# Fitting a helical minibinder to a DUF3168 protein

How can a binder cover exposed aromatic and proline rings when they lie among arginines and acidic side chains? Nonpolar surfaces gain from burial, while charges taken out of water need partners. This site, on a DUF3168 domain-containing protein from an unclassified Caudoviricetes virus, presents both problems.

Target sequence: MTLEKEIRDLLAPLEMPVAQHVYTGAAERYIVFETMFVPDGYADDNAQYERVLVNLYLHTPMTEDTTKLRRQIQRLCAEHGWPWPSVTDVSSDAVTADGAKRRLLFETQTVLGVEDDGTD

Starting binder, 89 residues: SKEEKIRRWYEEQRDRLDKNIKATSEAVEEIDDREEFEQMDKALDFQFEYLYYLLDHSSDGELREDIRRLIEELEDHRRNIREEFERRQ

The two are predicted to dock like this:
């Protein structure tokens, strides 16, 4: 819950829907995110923190120039103290039920402490 | 074993660091604003902190040396992007 709020807050300047796992609305532009907790980073006997992989999937119309949004998302992540995200174009021209969408995958990561107090 | 787990964590983090190094190398070509560059550069601290965490928890000499080499690689990278940013100013 706190991590999900953190992600929504950091992306809030984009003024677009942000959903975990799946987006079911009608907006042309939206972000779907996934988090993956890394068991190996948690596997020492002291559960003081947990490394979390964060994937952000930006969806836009296929014809949209995404250069400014890409930079803005990378900047927002870095401003929040997360590693500058790598970006991969994972678009498909013909296979989605929603029609052709441009999809950019941003990969970054963070840590959560066992005594997470909800601060960034 | 614990050393085998730390080796796996190192290998996974190495893969992610390679992606980050590429991403930050590309970003320095685009970034004109000093504040934006400083935010990207400071965000590399996350990578160093985790590598030092792995080093602190490893007792195997070969693994410790591998981790040190990766730390040096990241240090070299940070210097390179700082030099490139200043050159472009």

All structures and outcomes here are computed predictions, untested by experiment. Each variant is made from, and compared with, the best design so far, called the template. Residues belong to the binder unless assigned to the target.

## F46H

F46, in helix 2, rests against target P83, Q109, T110 and V111. Is the histidine variant predicted to bind more or less avidly?

Less avidly. H46 loses target V111, and W9 leaves target D40. A smaller, more polar ring probably covers this patch less well.

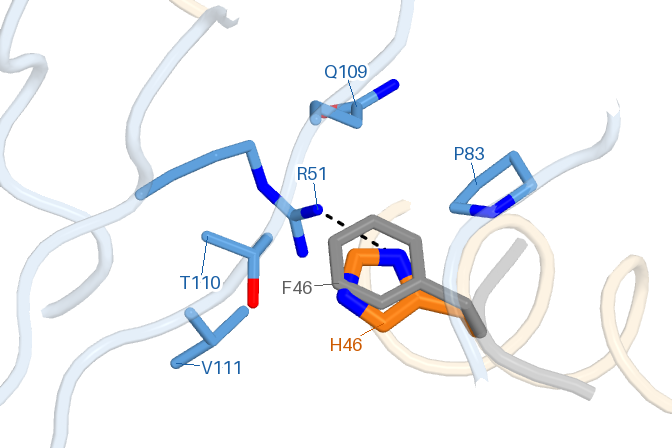
F46H beside target P83, Q109, T110 and V111, with the old side chain gray, the new one orange and target residues blue. In every panel, a dashed line is a polar contact in that particular model; the discussion ignores those that don't recur across predictions.

## A23I+A27W

In helix 1, A23 touches target S86 and A27 touches target W84. Is enlarging both a predicted improvement?

No, a large step backward, with no reliable placement of the binder. Crowding is plausible, though either mutation could be responsible.

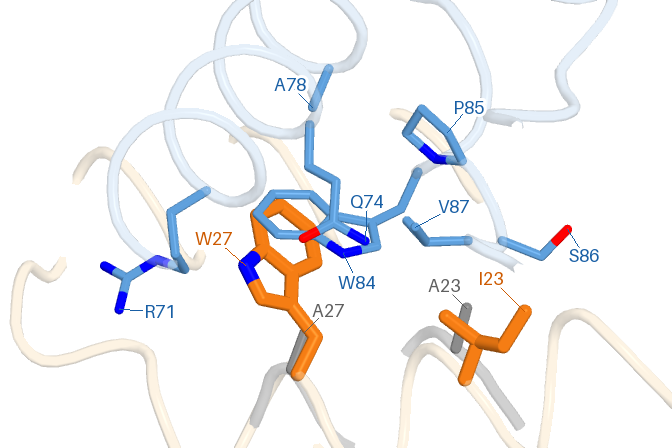
A23I+A27W laid onto the template's pose, near target W84, P85 and S86.

## Q13R+G61P

Q13 hydrogen-bonds to target R51; G61, in helix 3, has no steady contact. Can this pair be ordered without an expected loss of binding?

No, predicted binding drops and the pose becomes uncertain. R13 might repel target R51, or proline might disturb helix 3.

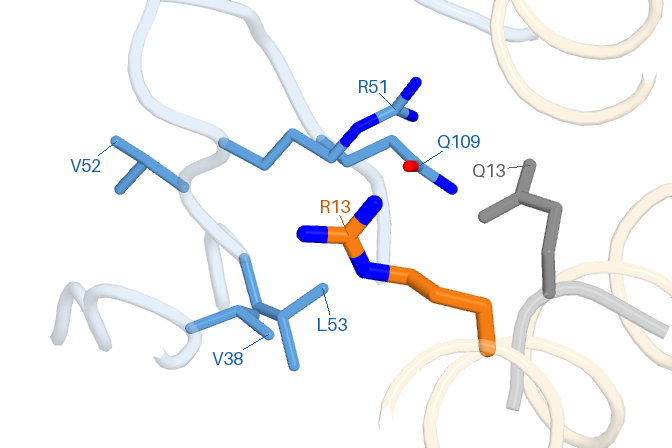
Q13R near target R51, L53 and Q109.

## W9V+A27V

W9 lies against target D40, and A27 against target W84. Are two valines favourable or unfavourable for predicted binding?

Unfavourable. V9 only grazes target P39. V27 reaches target R71 as well as W84, but I31 loses that tryptophan. Valine's modest helix propensity could matter at either position.

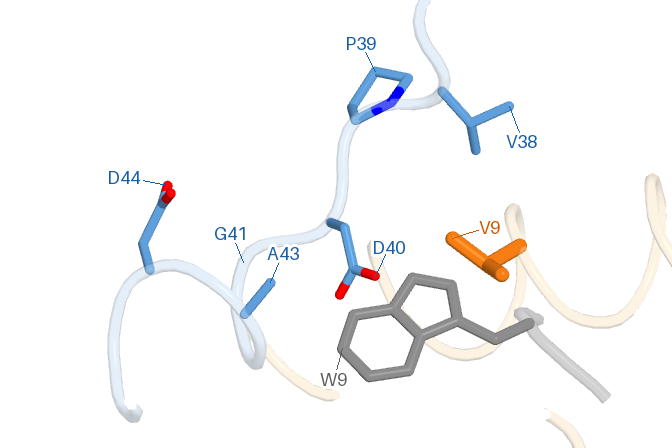
W9V near target P39 and D40.

## A23W

A23, next to target S86, now changes alone. Does tryptophan make modelled binding stronger or weaker?

Far weaker, and no dependable pose emerges. Helix 1 probably runs too close to the target here to admit a large ring.

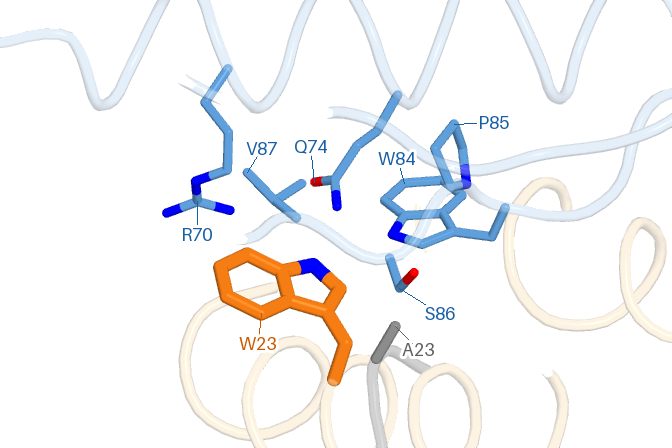
A23W near target W84, P85 and S86.

## A23V+F46M

A23 meets target S86, while F46 covers target P83 and Q109 through V111. Is this variant predicted to improve on the template?

No, it falls behind. The binder shifts, placing V23 on target W84 and M46 on target H80, and K19 loses its salt bridge to target E107. Either added bulk or the missing ring could unseat it.

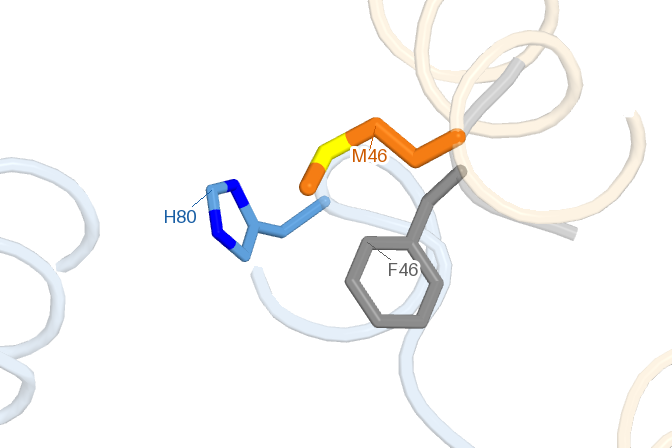
F46M near target H80, with the old binder laid onto the new pose.

## R16F+Y53F

R16, in helix 1, leans on target L53; Y53, in helix 2, leans on target Y49. Is predicted binding safe with phenylalanine at both?

Yes, it should improve, and this becomes the template. F16 settles against target P83, T108 and Q109, while F53 keeps target Y49. Swapping a charge near target R51 for a nonpolar ring may help, although neither mutation is tested alone.

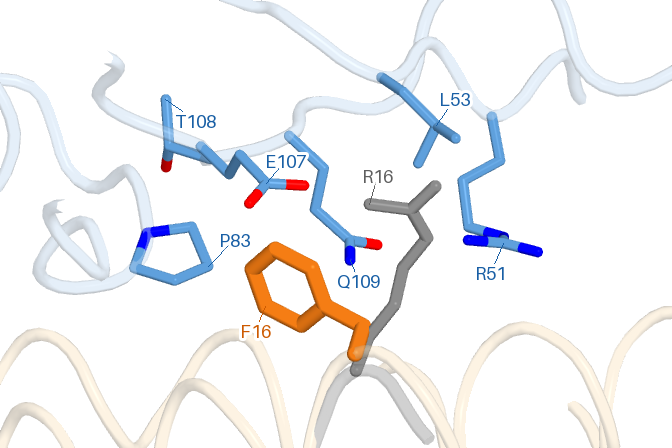
R16F among target L53, P83, T108 and Q109.

## E36D+Y50E

In helix 2, E36 forms a salt bridge with target R71, and Y50 lies against target R51. Do these mutations help or hinder computed binding?

They hinder it. D36 pairs with target R75 instead, E50 only brushes target R51 and V111, and Q13 loses its hydrogen bond to target R51. An opposite charge may be a poor substitute for a ring covering that arginine, though D36 could contribute.

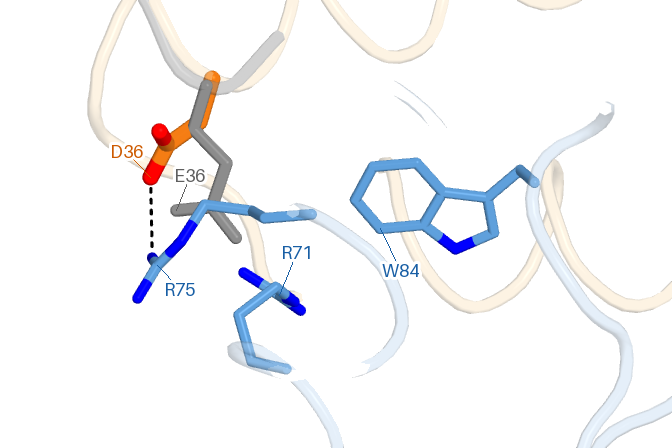
E36D near target R71 and R75.

## K2I+A43W

K2 has no steady partner; A43, in helix 2, touches target A78. Should the variant bind more or less tightly?

Much less tightly, by prediction, with no convincing pose. Tryptophan in an alanine-sized gap is the likelier cause, but is not isolated.

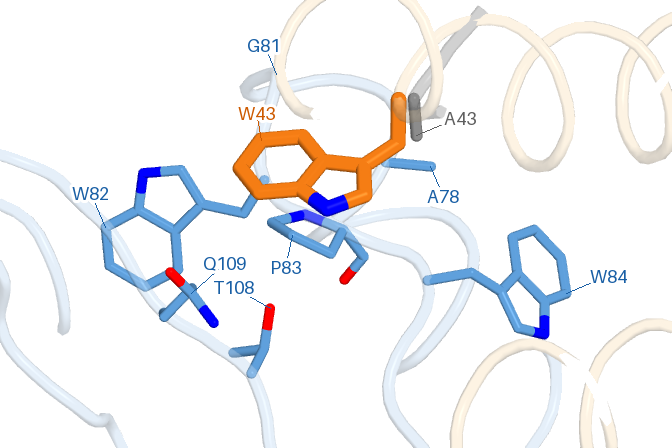
A43W laid onto the template's pose, near target A78, P83 and W84.

## K5H+R8P

Neither K5 nor R8, early in helix 1, holds on to the target. Is replacing them a predicted advance?

No, the designs are roughly equal, so the template stays. Both new residues remain without steady partners, which may explain the tolerance even of proline.

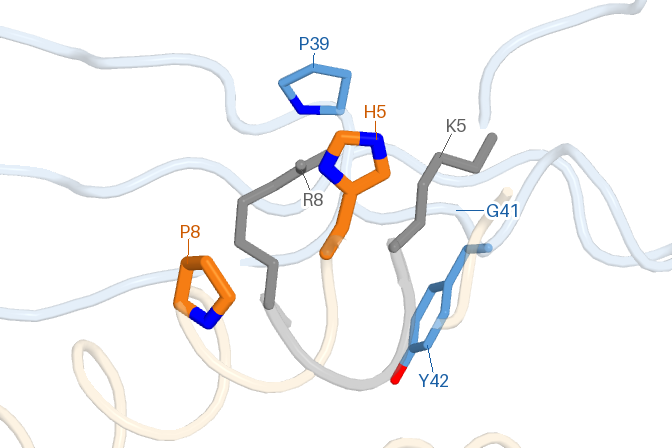
K5H+R8P near target P39, G41 and Y42.

## E35F

E35, in helix 2, makes no lasting target contact. Can phenylalanine go here without a predicted cost?

No, modelled binding falls sharply. F35 finds no partner either, and E30 even gains a salt bridge to target R71, so the contacts do not explain the loss.

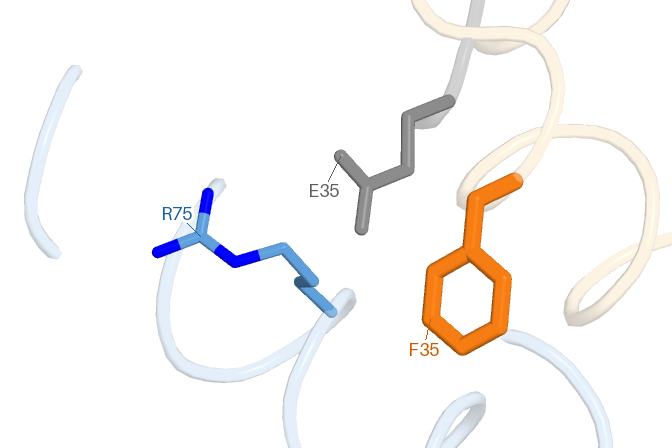
E35F near target R75.

## Q13T+E30Q

Q13 now hydrogen-bonds to target R51 and Q109, and E30, in helix 1, pairs with target R70. Is this combination computed to be favourable or unfavourable?

Unfavourable. T13 scarcely reaches target R51, and Q30 only skims target R70 and R71. Shorter reach at 13, lost charge at 30, or both may be responsible.

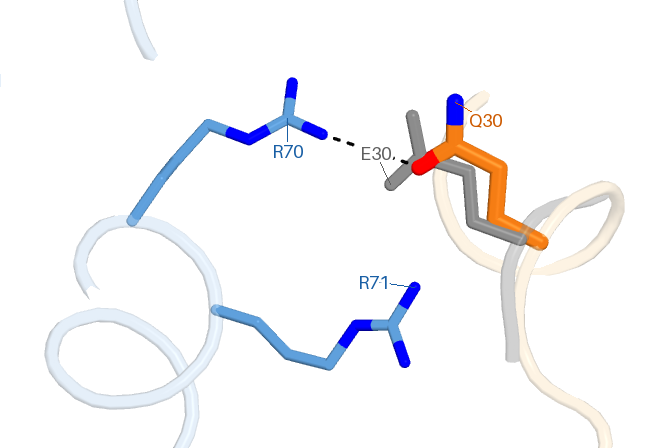
E30Q near target R70 and R71.

## Q39K+M40Y

In helix 2, Q39 touches target R75 and hydrogen-bonds to target E79, while M40 rests on target W84. Does predicted affinity rise or fall?

It falls steeply, leaving the binder's position unresolved. Lysine could be repelled by target R75, or a rigid tyrosine could fit worse than flexible methionine.

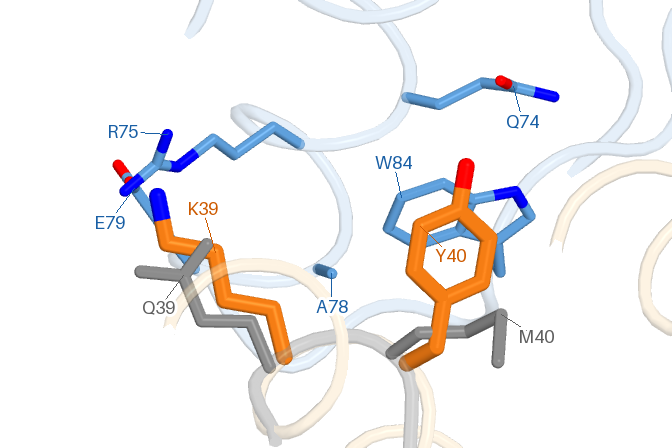
Q39K+M40Y laid onto the template's pose, near target R75, E79 and W84.

## E30Y+Y50W

E30 bridges to target R70, and Y50 lies on target R51. Are larger side chains a predicted improvement?

No, a step backward. W50 keeps target R51. Y30 touches target R71 and hydrogen-bonds to target Q74, but its predecessor's salt bridge is gone, as is that between E36 and target R71. Those lost charge pairs may account for the decline.

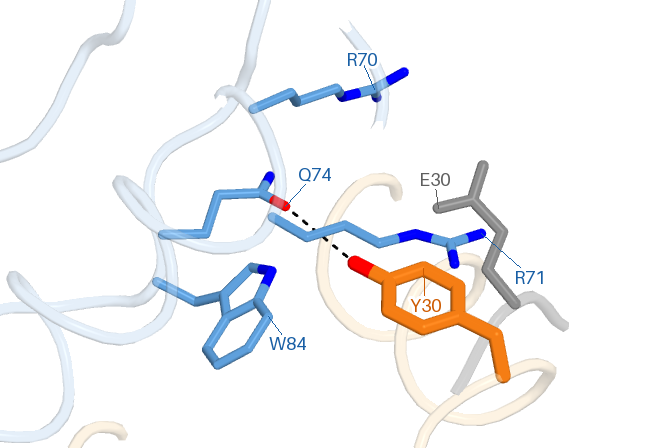
E30Y near target R70, R71 and Q74.

## W9G+Q13M

W9 contacts target D40, and Q13 hydrogen-bonds to target R51 and Q109. Can both be replaced without weakening predicted binding?

Yes, binding should improve, giving a new template. The G9 backbone hydrogen-bonds to target R51, and M13 lies along that arginine, although E12 loses its salt bridge to it. K5 gains target D40, G41 and D44. Glycine may allow a closer approach, while methionine offers uncharged reach that the earlier arginine and threonine could not; the credit cannot be divided.

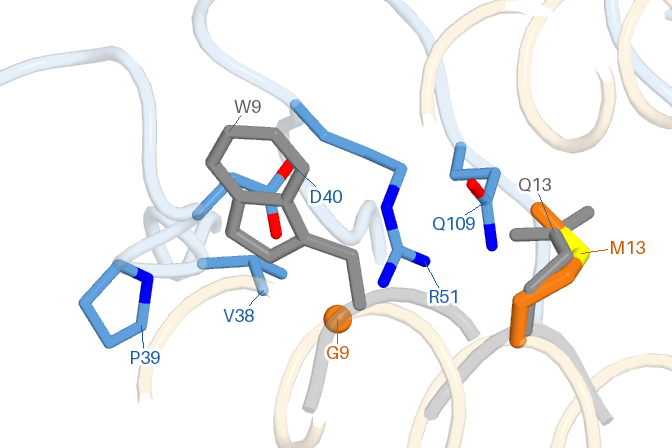
W9G+Q13M near target D40, R51 and Q109.

## Y50W

In this template, Y50 touches and hydrogen-bonds to target D40 and R51. Is tryptophan favourable or unfavourable for modelled binding?

Favourable, and it is carried forward. W50 keeps the hydrogen bond to target D40 and the contact with target R51, and spreads onto target G41, Y49 and V111. E12 regains target R51, and K2 replaces K5 at target D44. The broader ring probably fills this surface better. Its earlier setback could reflect E30Y, or the different residues then at 9 and 13.

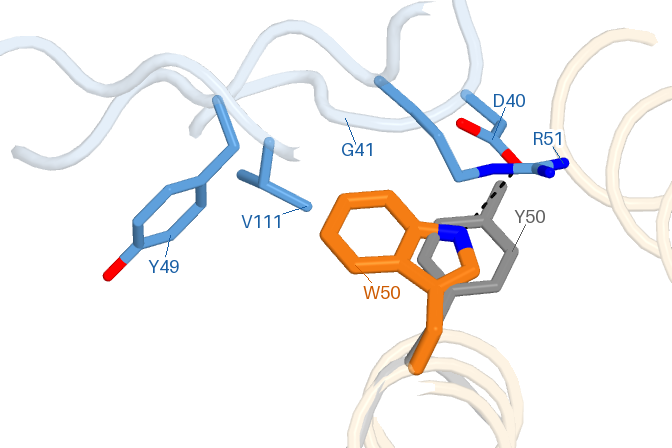
Y50W among target D40, G41, Y49, R51 and V111.

## F16V+A27L

F16 covers target P83, T108 and Q109; A27 adjoins target W84. Is the variant expected to bind more or less avidly?

Far less avidly, and its placement is unreliable. Valine may leave a gap while leucine causes crowding. Every enlargement of A27 accompanies a loss, though always alongside another mutation.

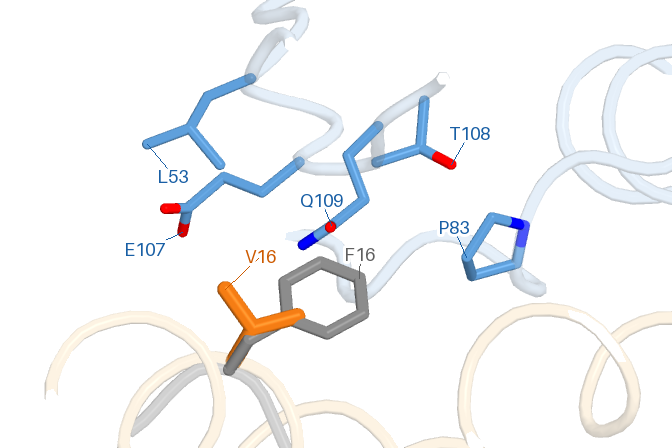
F16V laid onto the template's pose, near target P83, T108 and Q109.

## K2Q+Q39N

K2 touches target Y42 and pairs with target D44, while Q39 meets target E79. Does this variant beat the template in the predictions?

No, it is about level, and the template stands. Q2 lets go, while N39 touches target A78 and E79. The salt bridge at the helix tip seems dispensable, perhaps because it is exposed to water.

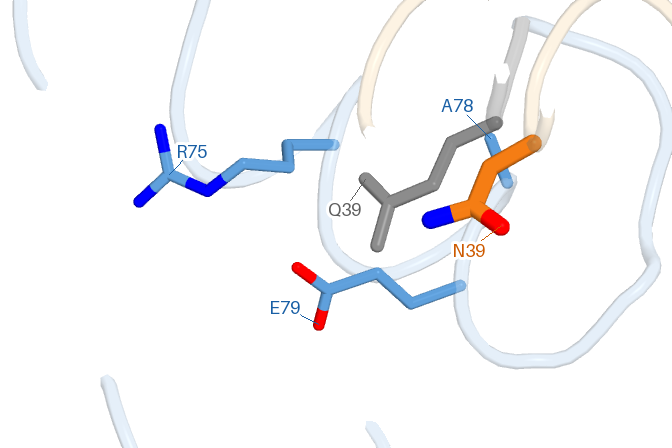
Q39N near target R75, A78 and E79.

## K19D+E36L

K19, in helix 1, pairs with target E107, and E36 with target R71 and R75. Can this variant be ordered without a predicted penalty?

No, computed binding drops heavily. D19 puts a negative charge beside target E107, and L36 touches target R75 and W84 but cannot form salt bridges. Both changes plausibly contribute.

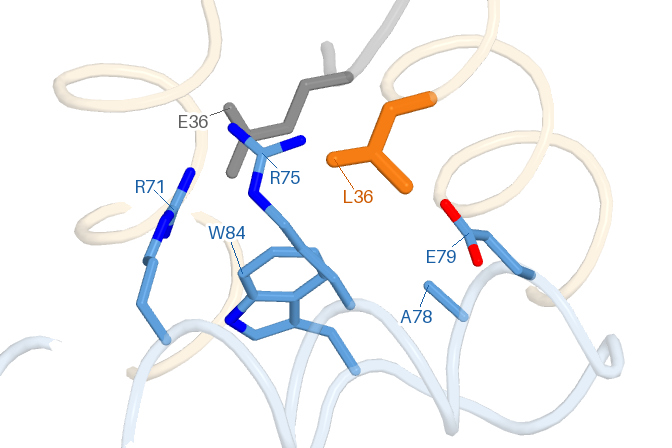
E36L near target R71, R75 and W84.

## What the predictions favor

The best design carries W9G+Q13M+R16F+Y50W+Y53F. It is predicted to bind far better than the starting design, with a confidently modelled interface.

Final sequence: SKEEKIRRGYEEMRDFLDKNIKATSEAVEEIDDREEFEQMDKALDFQFEWLYFLLDHSSDGELREDIRRLIEELEDHRRNIREEFERRQ

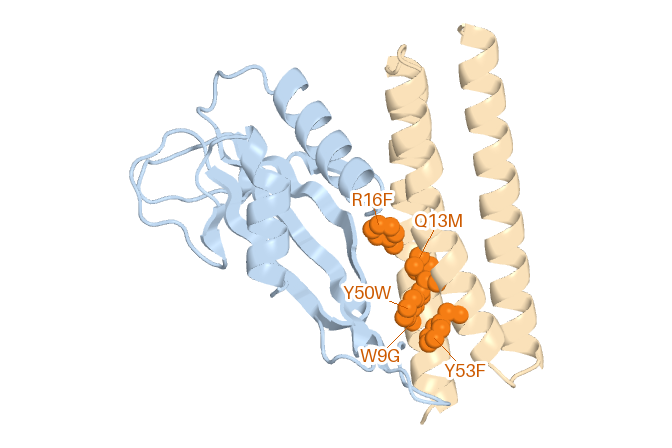
The final complex, with the target pale blue, the binder pale orange and side chains that differ from the start as orange spheres.

The predictions favor aromatic rings at the core: F16 and F46 around target P83 and Q109, and W50 across target D40, Y49, R51 and V111. G9 and M13, favored as a pair, also meet target R51. Target W84 is enclosed by T24, A27, I31 and M40, with N20 hydrogen-bonding to its backbone.

Around this core, the models prefer complementary charges: K19 for target E107, and glutamates at 30 and 36 for target R70, R71 and R75. E35 is worth keeping despite its unexplained role, whereas positions 2, 5 and 8 appear tolerant. Although much of the evidence comes from paired mutations, the predictions argue against enlarging the alanines at 23, 27 and 43, giving up the rings at 16, 46 and 50, or setting like charges face to face.